The target was a bacterial protein containing a CENP-V/GFA domain. Its site lay mostly on strands and their adjoining loops, where nonpolar side chains mixed with charged ones. The binder was a 124-residue nanobody, numbered here sequentially rather than by an antibody convention. All structures and binding effects described are computed predictions, not measurements.

Target sequence: MNIHGHCHCGAIRFTALIDPAKVFACHCTDCQMMSGAPFRAVVPVAAGDFELTGTPKVYVKTAQSGNRRAQGFCGDCGTPIYATSAENPAFYGLRLGCIDERAQLAPSKQVWLQSAMPWLHGLGDVPGTAGQ

Starting nanobody: EVQLVESGGGLVRAGGSLRLSCAASLRTDDIFILLMGWFRQDPGKEREFVAAITDTGGRTSYPDSVKGRFTISKDNARNAVYLQMNNLKPEDTAVYYCAVVVFDIAKFEEYTYWGQGTQVTVSS

Backbone model:
């Protein structure tokens, strides 16, 4: 499946060839914090299938395993774009919210359920407004 | 977490063809295949890259030494990768290793797994 994405201001743009069956949600606390959302929806892609224009700002953090994680985001508008390994990346974990085709990319798997927000499964029962 | 089974090696005359196969068995559902490929190694030398294909099949890669002679392909249903080797030369004699790069979604880590190797011998 070919996809297209961009940050909110458009300074960063990307294309990828992805497998929609591999979309996943991560409920770990780092994912919650770095996404600014109750979980992070991730579209994985091999580095060879991913092309990006623009220059993301990069935040590198050391995981408990000792591996360095790189978080790419737009330095102008703050939009998170991807996560990857800081060294010799073989893949990119794309942020679902930046992808134009995101309505077709429902997660098929979840990880770190032990830290998932307990109220997530009840969102369908919360009163809503169709617009505005 | 990944088990690789290679087959298809053997003895062939120069100019001949062989097809290598590698099937991957994933022992957990927290792992995605990103990339599959082949390397080769002569005794006393470092492993040499031969071919790679992305999990989507959207991109293949070859060094100049095999480009036009070798073709990598995959079967997604079987998690299998194949190397069609045509117009074989004596310098293609080596142990050929299947390699799989995976992504562990729970650990957010990439790992490479290697097969046991299969011998390819090309006689003059």
């Amino acid at each position: 499946m070919n996809i297209h994405g961009h940050c909110h201001c458009g300074a960063i743009r990307f294309t990828a060839l992805i497998d929609p069956a591999k979309v996943f949600a991560c409920h770990c606390t780092d994912c919650q914090m770095m996404s600014g959302a109750p979980f992070r929806a991730v579209v994985p892609v091999a580095a060879g299938d991913f092309e990006l224009t623009g220059t993301p700002k990069v935040y590198v953090k050391t995981a408990q395993s000792g591996n360095r994680r790189a978080q790419g985001f737009c330095g102008d508008c703050g939009t998170p774009i991807y996560a990857t390994s800081a060294e010799n990346p073989a893949f990119y974990g794309l942020r679902l919210g930046c992808i134009d085709e995101r309505a077709q990319l429902a997660p098929s798997k979840q990880v770190w359920l032990q830290s998932a927000m307990p109220w997530l499964h009840g969102l369908g029962d919360v009163p809503g407004t169709a617009g505005q | 977490e990944v088990q690789l089974v290679e087959s298809g090696g053997g003895l062939v005359r120069a100019g001949g063809s062989l097809r290598l196969s590698c099937a991957a068995s994933l022992r957990t559902d927290d792992i995605f295949i990103l990339l599959m490929g082949w390397f080769r190694q002569d005794p006393g030398k470092e492993r040499e890259f031969v071919a790679a294909i992305t999990d989507t099949g959207g991109r293949t890669s070859y060094p100049d030494s095999v480009k036009g002679r070798f073709t990598i392909s995959k079967d997604n249903a079987r998690n299998a990768v194949y190397l069609q080797m045509n117009n074989l030369k004596p310098e293609d004699t080596a142990v050929y290793y299947c390699a799989v790069v995976v992504f562990d979604i729970a650990k957010f880590e990439e790992y490479t797994y290697w097969g046991q190797g299969t011998q390819v011998t090309v006689s003059s």

At the outset, the nanobody's CDR3 laid F103, I105 and F108 against a surface that included target F24 and F91. CDR1 reached target K22, P44 and A46, while CDR2 hydrogen-bonded to target D49. Each step was compared with the baseline, the best design up to that point.

The first step made the CDR3 mutation E109W, and according to the prediction the variant bound better than the starting design. The glutamate had formed hydrogen bonds to target S65 and N67 and a salt bridge with R69. Tryptophan instead lay against N67, R68, R69 and S85. Exposed polar bonds compete with water, so a broad ring may have been worth more here. The variant became the baseline.

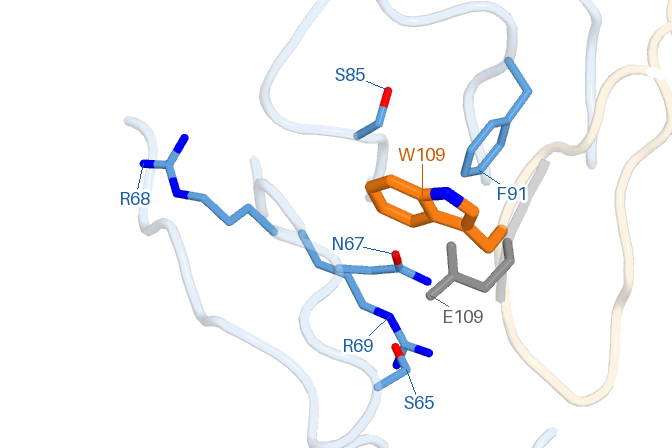
E109W beside target S65, N67, R69 and S85, with the old side chain in gray, the new one in orange and target residues in blue. These views use one predicted model apiece and draw its polar contacts as dashes; the discussion ignores those that don't recur across predictions.

The neighboring mutation F108W was roughly neutral for predicted affinity. Both rings touched target F24, V42, A83 and F91, and packing against R69 gave way to a backbone hydrogen bond. The extra bulk apparently found little more to cover, and F108 was retained.

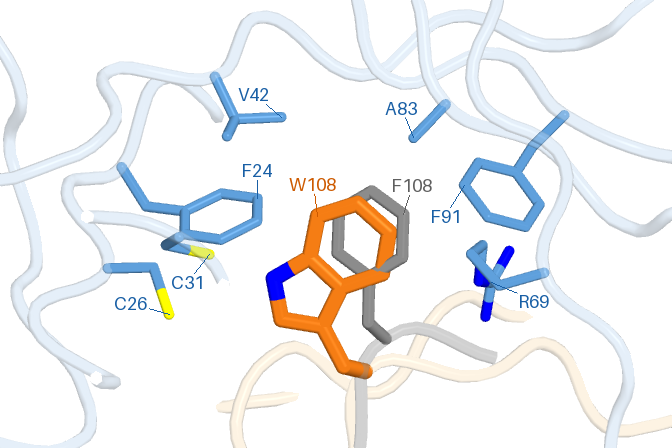
F108W among target F24, V42, R69, A83 and F91.

With W109Y, the modelled hold on the target was essentially unchanged. Of tryptophan's packing partners, tyrosine kept only target N67, although binder R59 gained a salt bridge with target E51. The earlier benefit may therefore have come from exchanging glutamate for an aromatic ring, more than from any contact peculiar to tryptophan. W109 stayed.

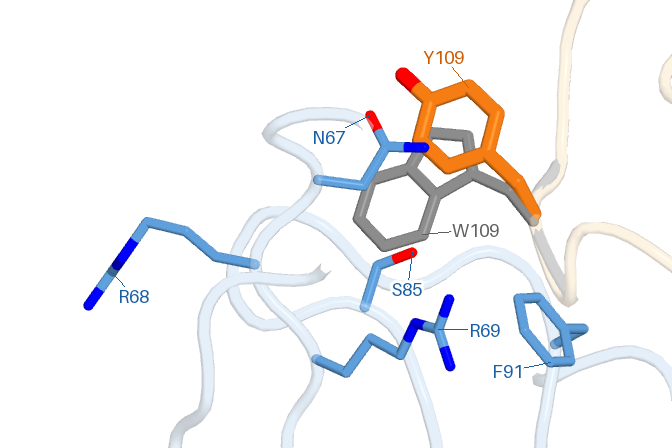
W109Y near target N67, R68, R69 and S85.

The affinity of D30N/G57D/R59I was estimated to be far below the baseline's. In CDR1, N30 lacked the salt bridge to target K109. In CDR2, G57 had made a backbone hydrogen bond to target D49, whereas D57 touched L17 and put a negative charge near D49. Binder T54 also lost its bond to D49, while position 59 made little contact before or after. Repulsion was a plausible cause, but the three mutations were tested and discarded together.

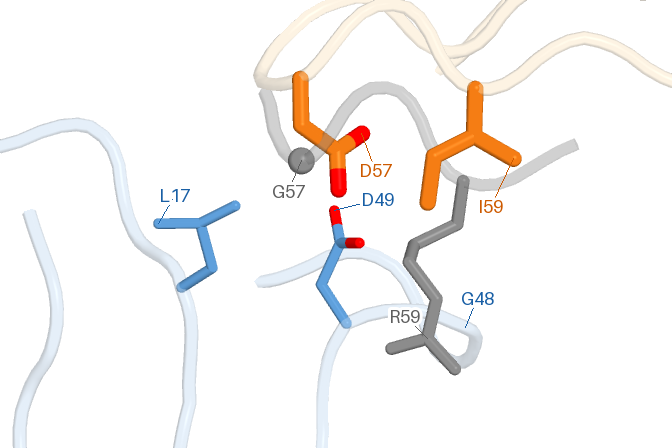
G57D and R59I with target L17, G48 and D49.

D30A/F32L/T54L was predicted to bind worse than the baseline. L32 preserved phenylalanine's contacts with target K22 and P44, but A30 gave up the K109 salt bridge. L54 kept only target G48, losing threonine's contact with A46 and hydrogen bond to D49, and binder G57 let go of D49 too. Either set of polar losses could have mattered, and the variant was dropped.

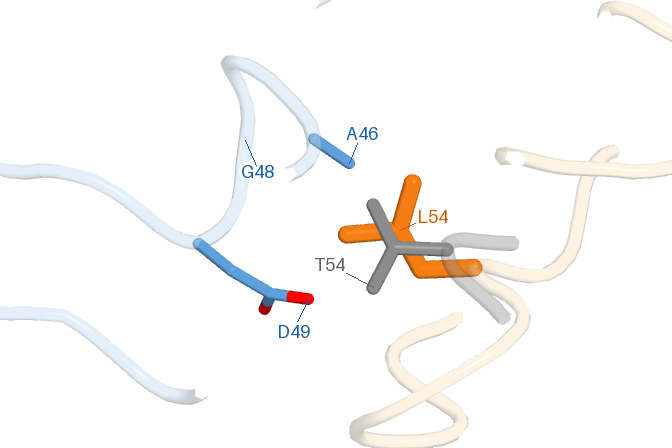
T54L beside target A46, G48 and D49.

The combination D29M/L34I/F108Y had little effect on computed affinity. In CDR1, M29 exchanged a salt bridge with target K109 for a backbone hydrogen bond, and I34 met A46 and F91 as leucine had. Y108 retained only target F24 from phenylalanine's wider set of partners. The contacts did not explain why this cost so little. The baseline stood.

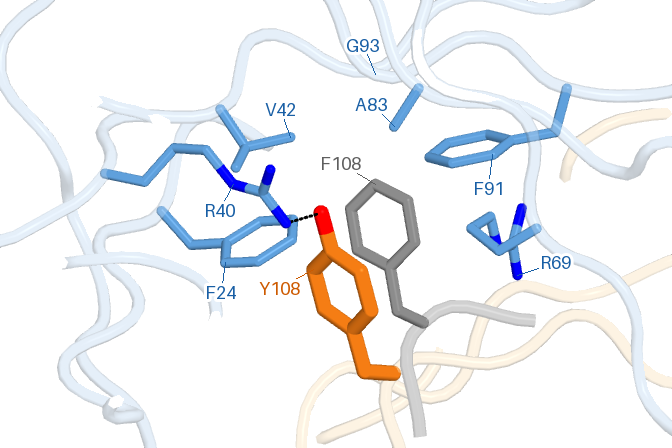
F108Y among target F24, V42, R69, A83 and F91.

With E110A in CDR3, the predicted hold tightened. Glutamate had hydrogen-bonded to target S85 and rested on A90 and F91. Alanine touched only F91, but binder W109 now reached that ring too, and binder F103 reached target P44. Trimming the side chain may have let its neighbors settle and avoided the cost of stripping water from a charge. E110A was carried forward.

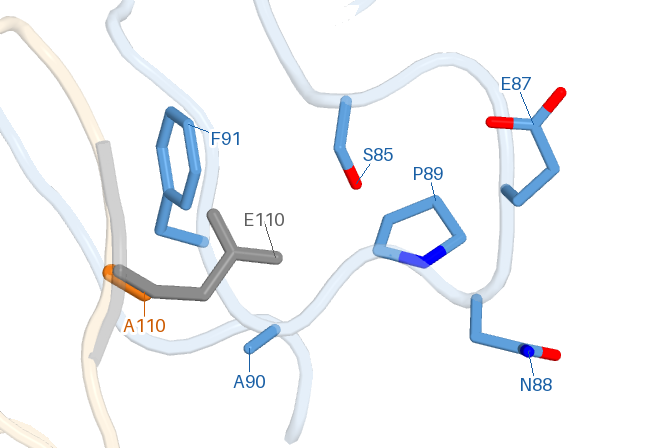
E110A near target S85, A90 and F91.

For T56V/F108M/Y111F, estimated affinity was higher than that of the baseline. In CDR2, valine replaced a hydroxyl with a methyl group and shifted from target I18 and D19 to the nonpolar pair L17 and I18. M108 kept target F24 and V42 but traded A83, F91 and G93 for C26 and V111, perhaps because a flexible chain could go where a ring could not. Binder Y111 had only grazed target N67, and F111 had no lasting contact. No mutation could be credited alone, and all three entered the baseline.

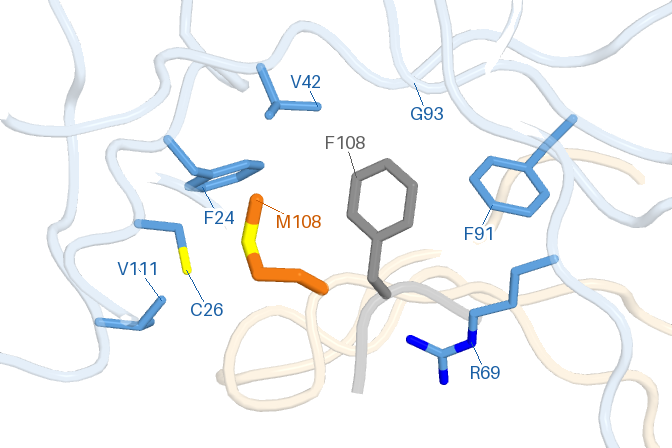
F108M among target F24, C26, V42, F91 and V111.

According to the prediction, T54F/F103W/M108L bound far worse. F54 kept threonine's packing but could not supply its hydrogen bond to target D49, and the bond from binder G57 vanished as well. W103 exchanged target F24 for V42, while the branched L108 lost V42 and V111. Nonpolar character alone seemed insufficient, though the damage could not be apportioned. None was kept.

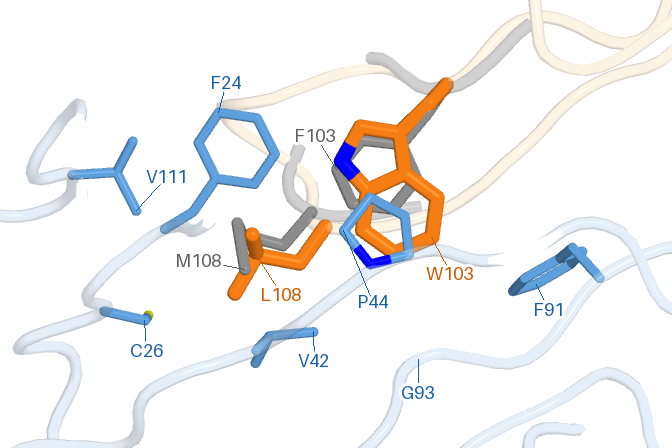
M108L and F103W with target F24, V42, P44, F91 and V111.

W109P sharply reduced predicted affinity and was rejected. Tryptophan had by then covered target R69, T84, S85 and F91, whereas proline only brushed the surface. Since tyrosine had been tolerated earlier, the likely causes were the missing aromatic face and proline's constraint on the CDR3 backbone.

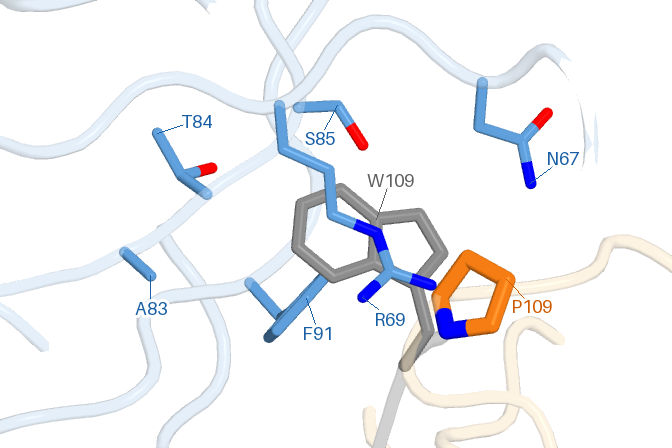
W109P beside target R69, T84, S85 and F91.

With L34G in CDR1, the modelled grip loosened. Leucine had rested against target V45 and F91, while glycine scarcely reached the target. Removing the side chain probably left a gap and made the loop more mobile, so L34 remained.

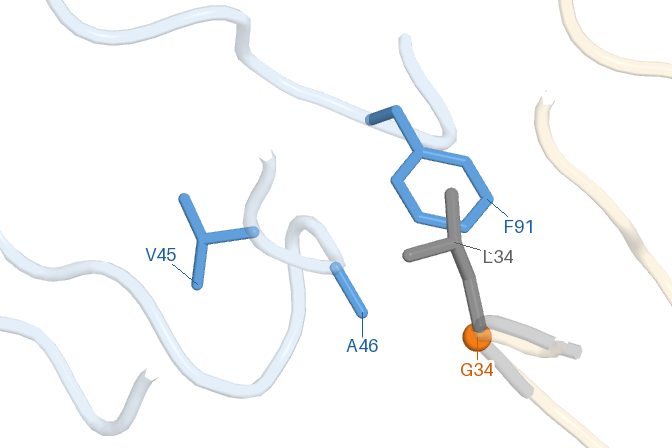
L34G near target V45, A46 and F91.

The V56L variant's affinity was estimated to be close to the baseline's. Leucine kept target L17 and I18 and added D19, suggesting that this part of CDR2 had room for a larger side chain but little use for it. Valine was retained.

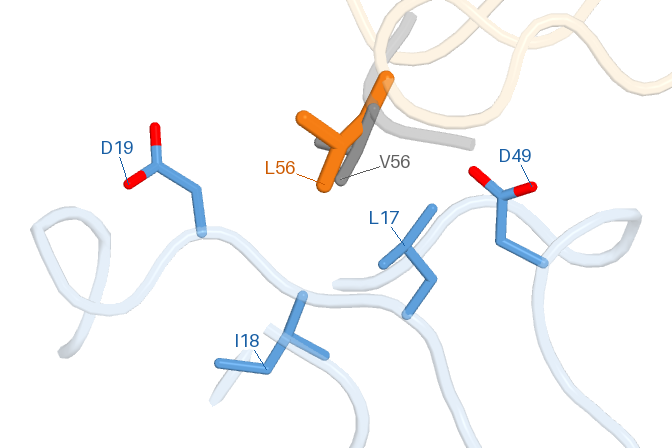
V56L beside target L17, I18 and D19.

F32I was predicted to bind about as well as the baseline. Isoleucine maintained contact with target K22 and F24 but lost P44, which binder L34 picked up. An aromatic ring seemed dispensable at this CDR1 position, but the mutation was not adopted.

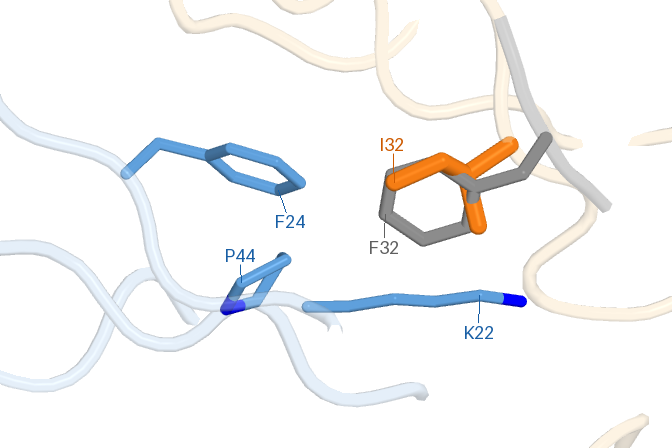
F32I with target K22, F24 and P44.

G57P greatly lowered computed affinity. Proline touched target L17, but glycine's backbone hydrogen bond to D49 was gone, as was the salt bridge from binder D30 to target K109. Proline has no amide hydrogen to donate. Aspartate had also lost the D49 bond, so this CDR2 turn may have depended on glycine's conformational freedom. G57 stayed.

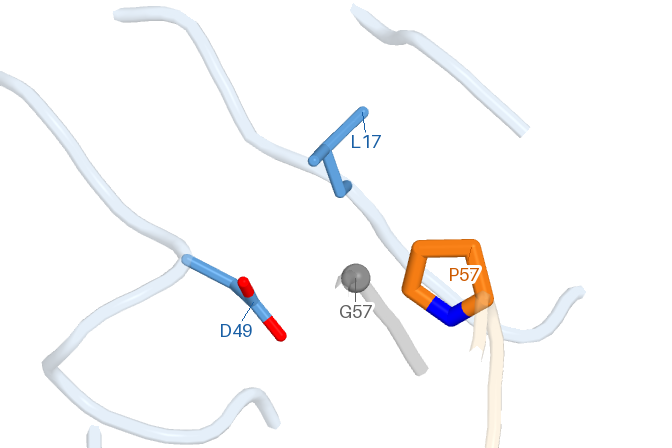
G57P near target L17 and D49.

With F103V in CDR3, the predicted hold weakened greatly. Phenylalanine had spanned target F24, P44 and F91, but valine reached only F91, and binder M108 lost target C26 and V42. The ring probably both filled this space and supported the rest of the loop. The mutation was discarded.

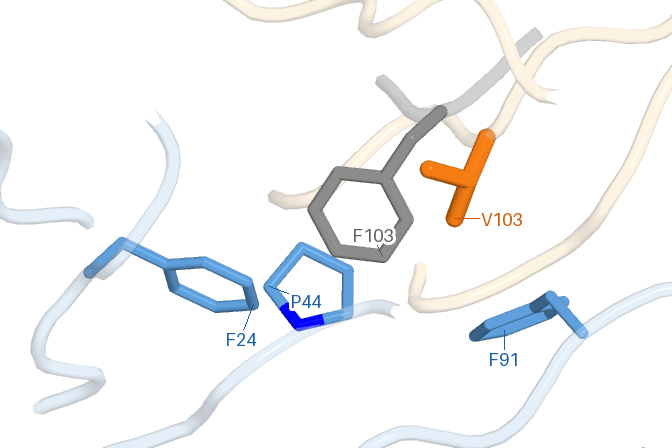
F103V among target F24, P44 and F91.

The best design overall was T56V/F108M/E109W/E110A/Y111F. It was predicted to bind far better than the starting nanobody, and its interface was modelled with confidence.

Final nanobody: EVQLVESGGGLVRAGGSLRLSCAASLRTDDIFILLMGWFRQDPGKEREFVAAITDVGGRTSYPDSVKGRFTISKDNARNAVYLQMNNLKPEDTAVYYCAVVVFDIAKMWAFTYWGQGTQVTVSS

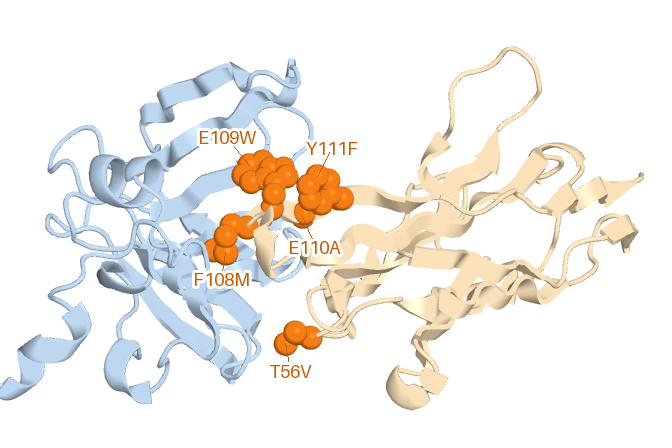
The final complex, with the target in pale blue, the binder in pale orange and side chains that differ from the start as orange spheres.

The predictions favored a binder that covered the surface around target F24 and F91 with well-fitted nonpolar side chains: phenylalanine at 103, an aromatic ring at 109, a leucine-sized residue at 34 and alanine in place of glutamate at 110. Methionine at 108 and valine at 56 were favored as part of a combination, and positions 32 and 56 accepted other hydrophobic residues.

They also favored keeping the polar anchors, namely the hydrogen bonds from binder T54 and G57 to target D49 and possibly the salt bridge from D30 to target K109, although positions 30 and 54 were never changed alone. The changes to avoid were proline at 57 or 109, a much smaller side chain at 34 or 103 and, on the evidence of combined mutations, bulk at 54 or a negative charge beside target D49.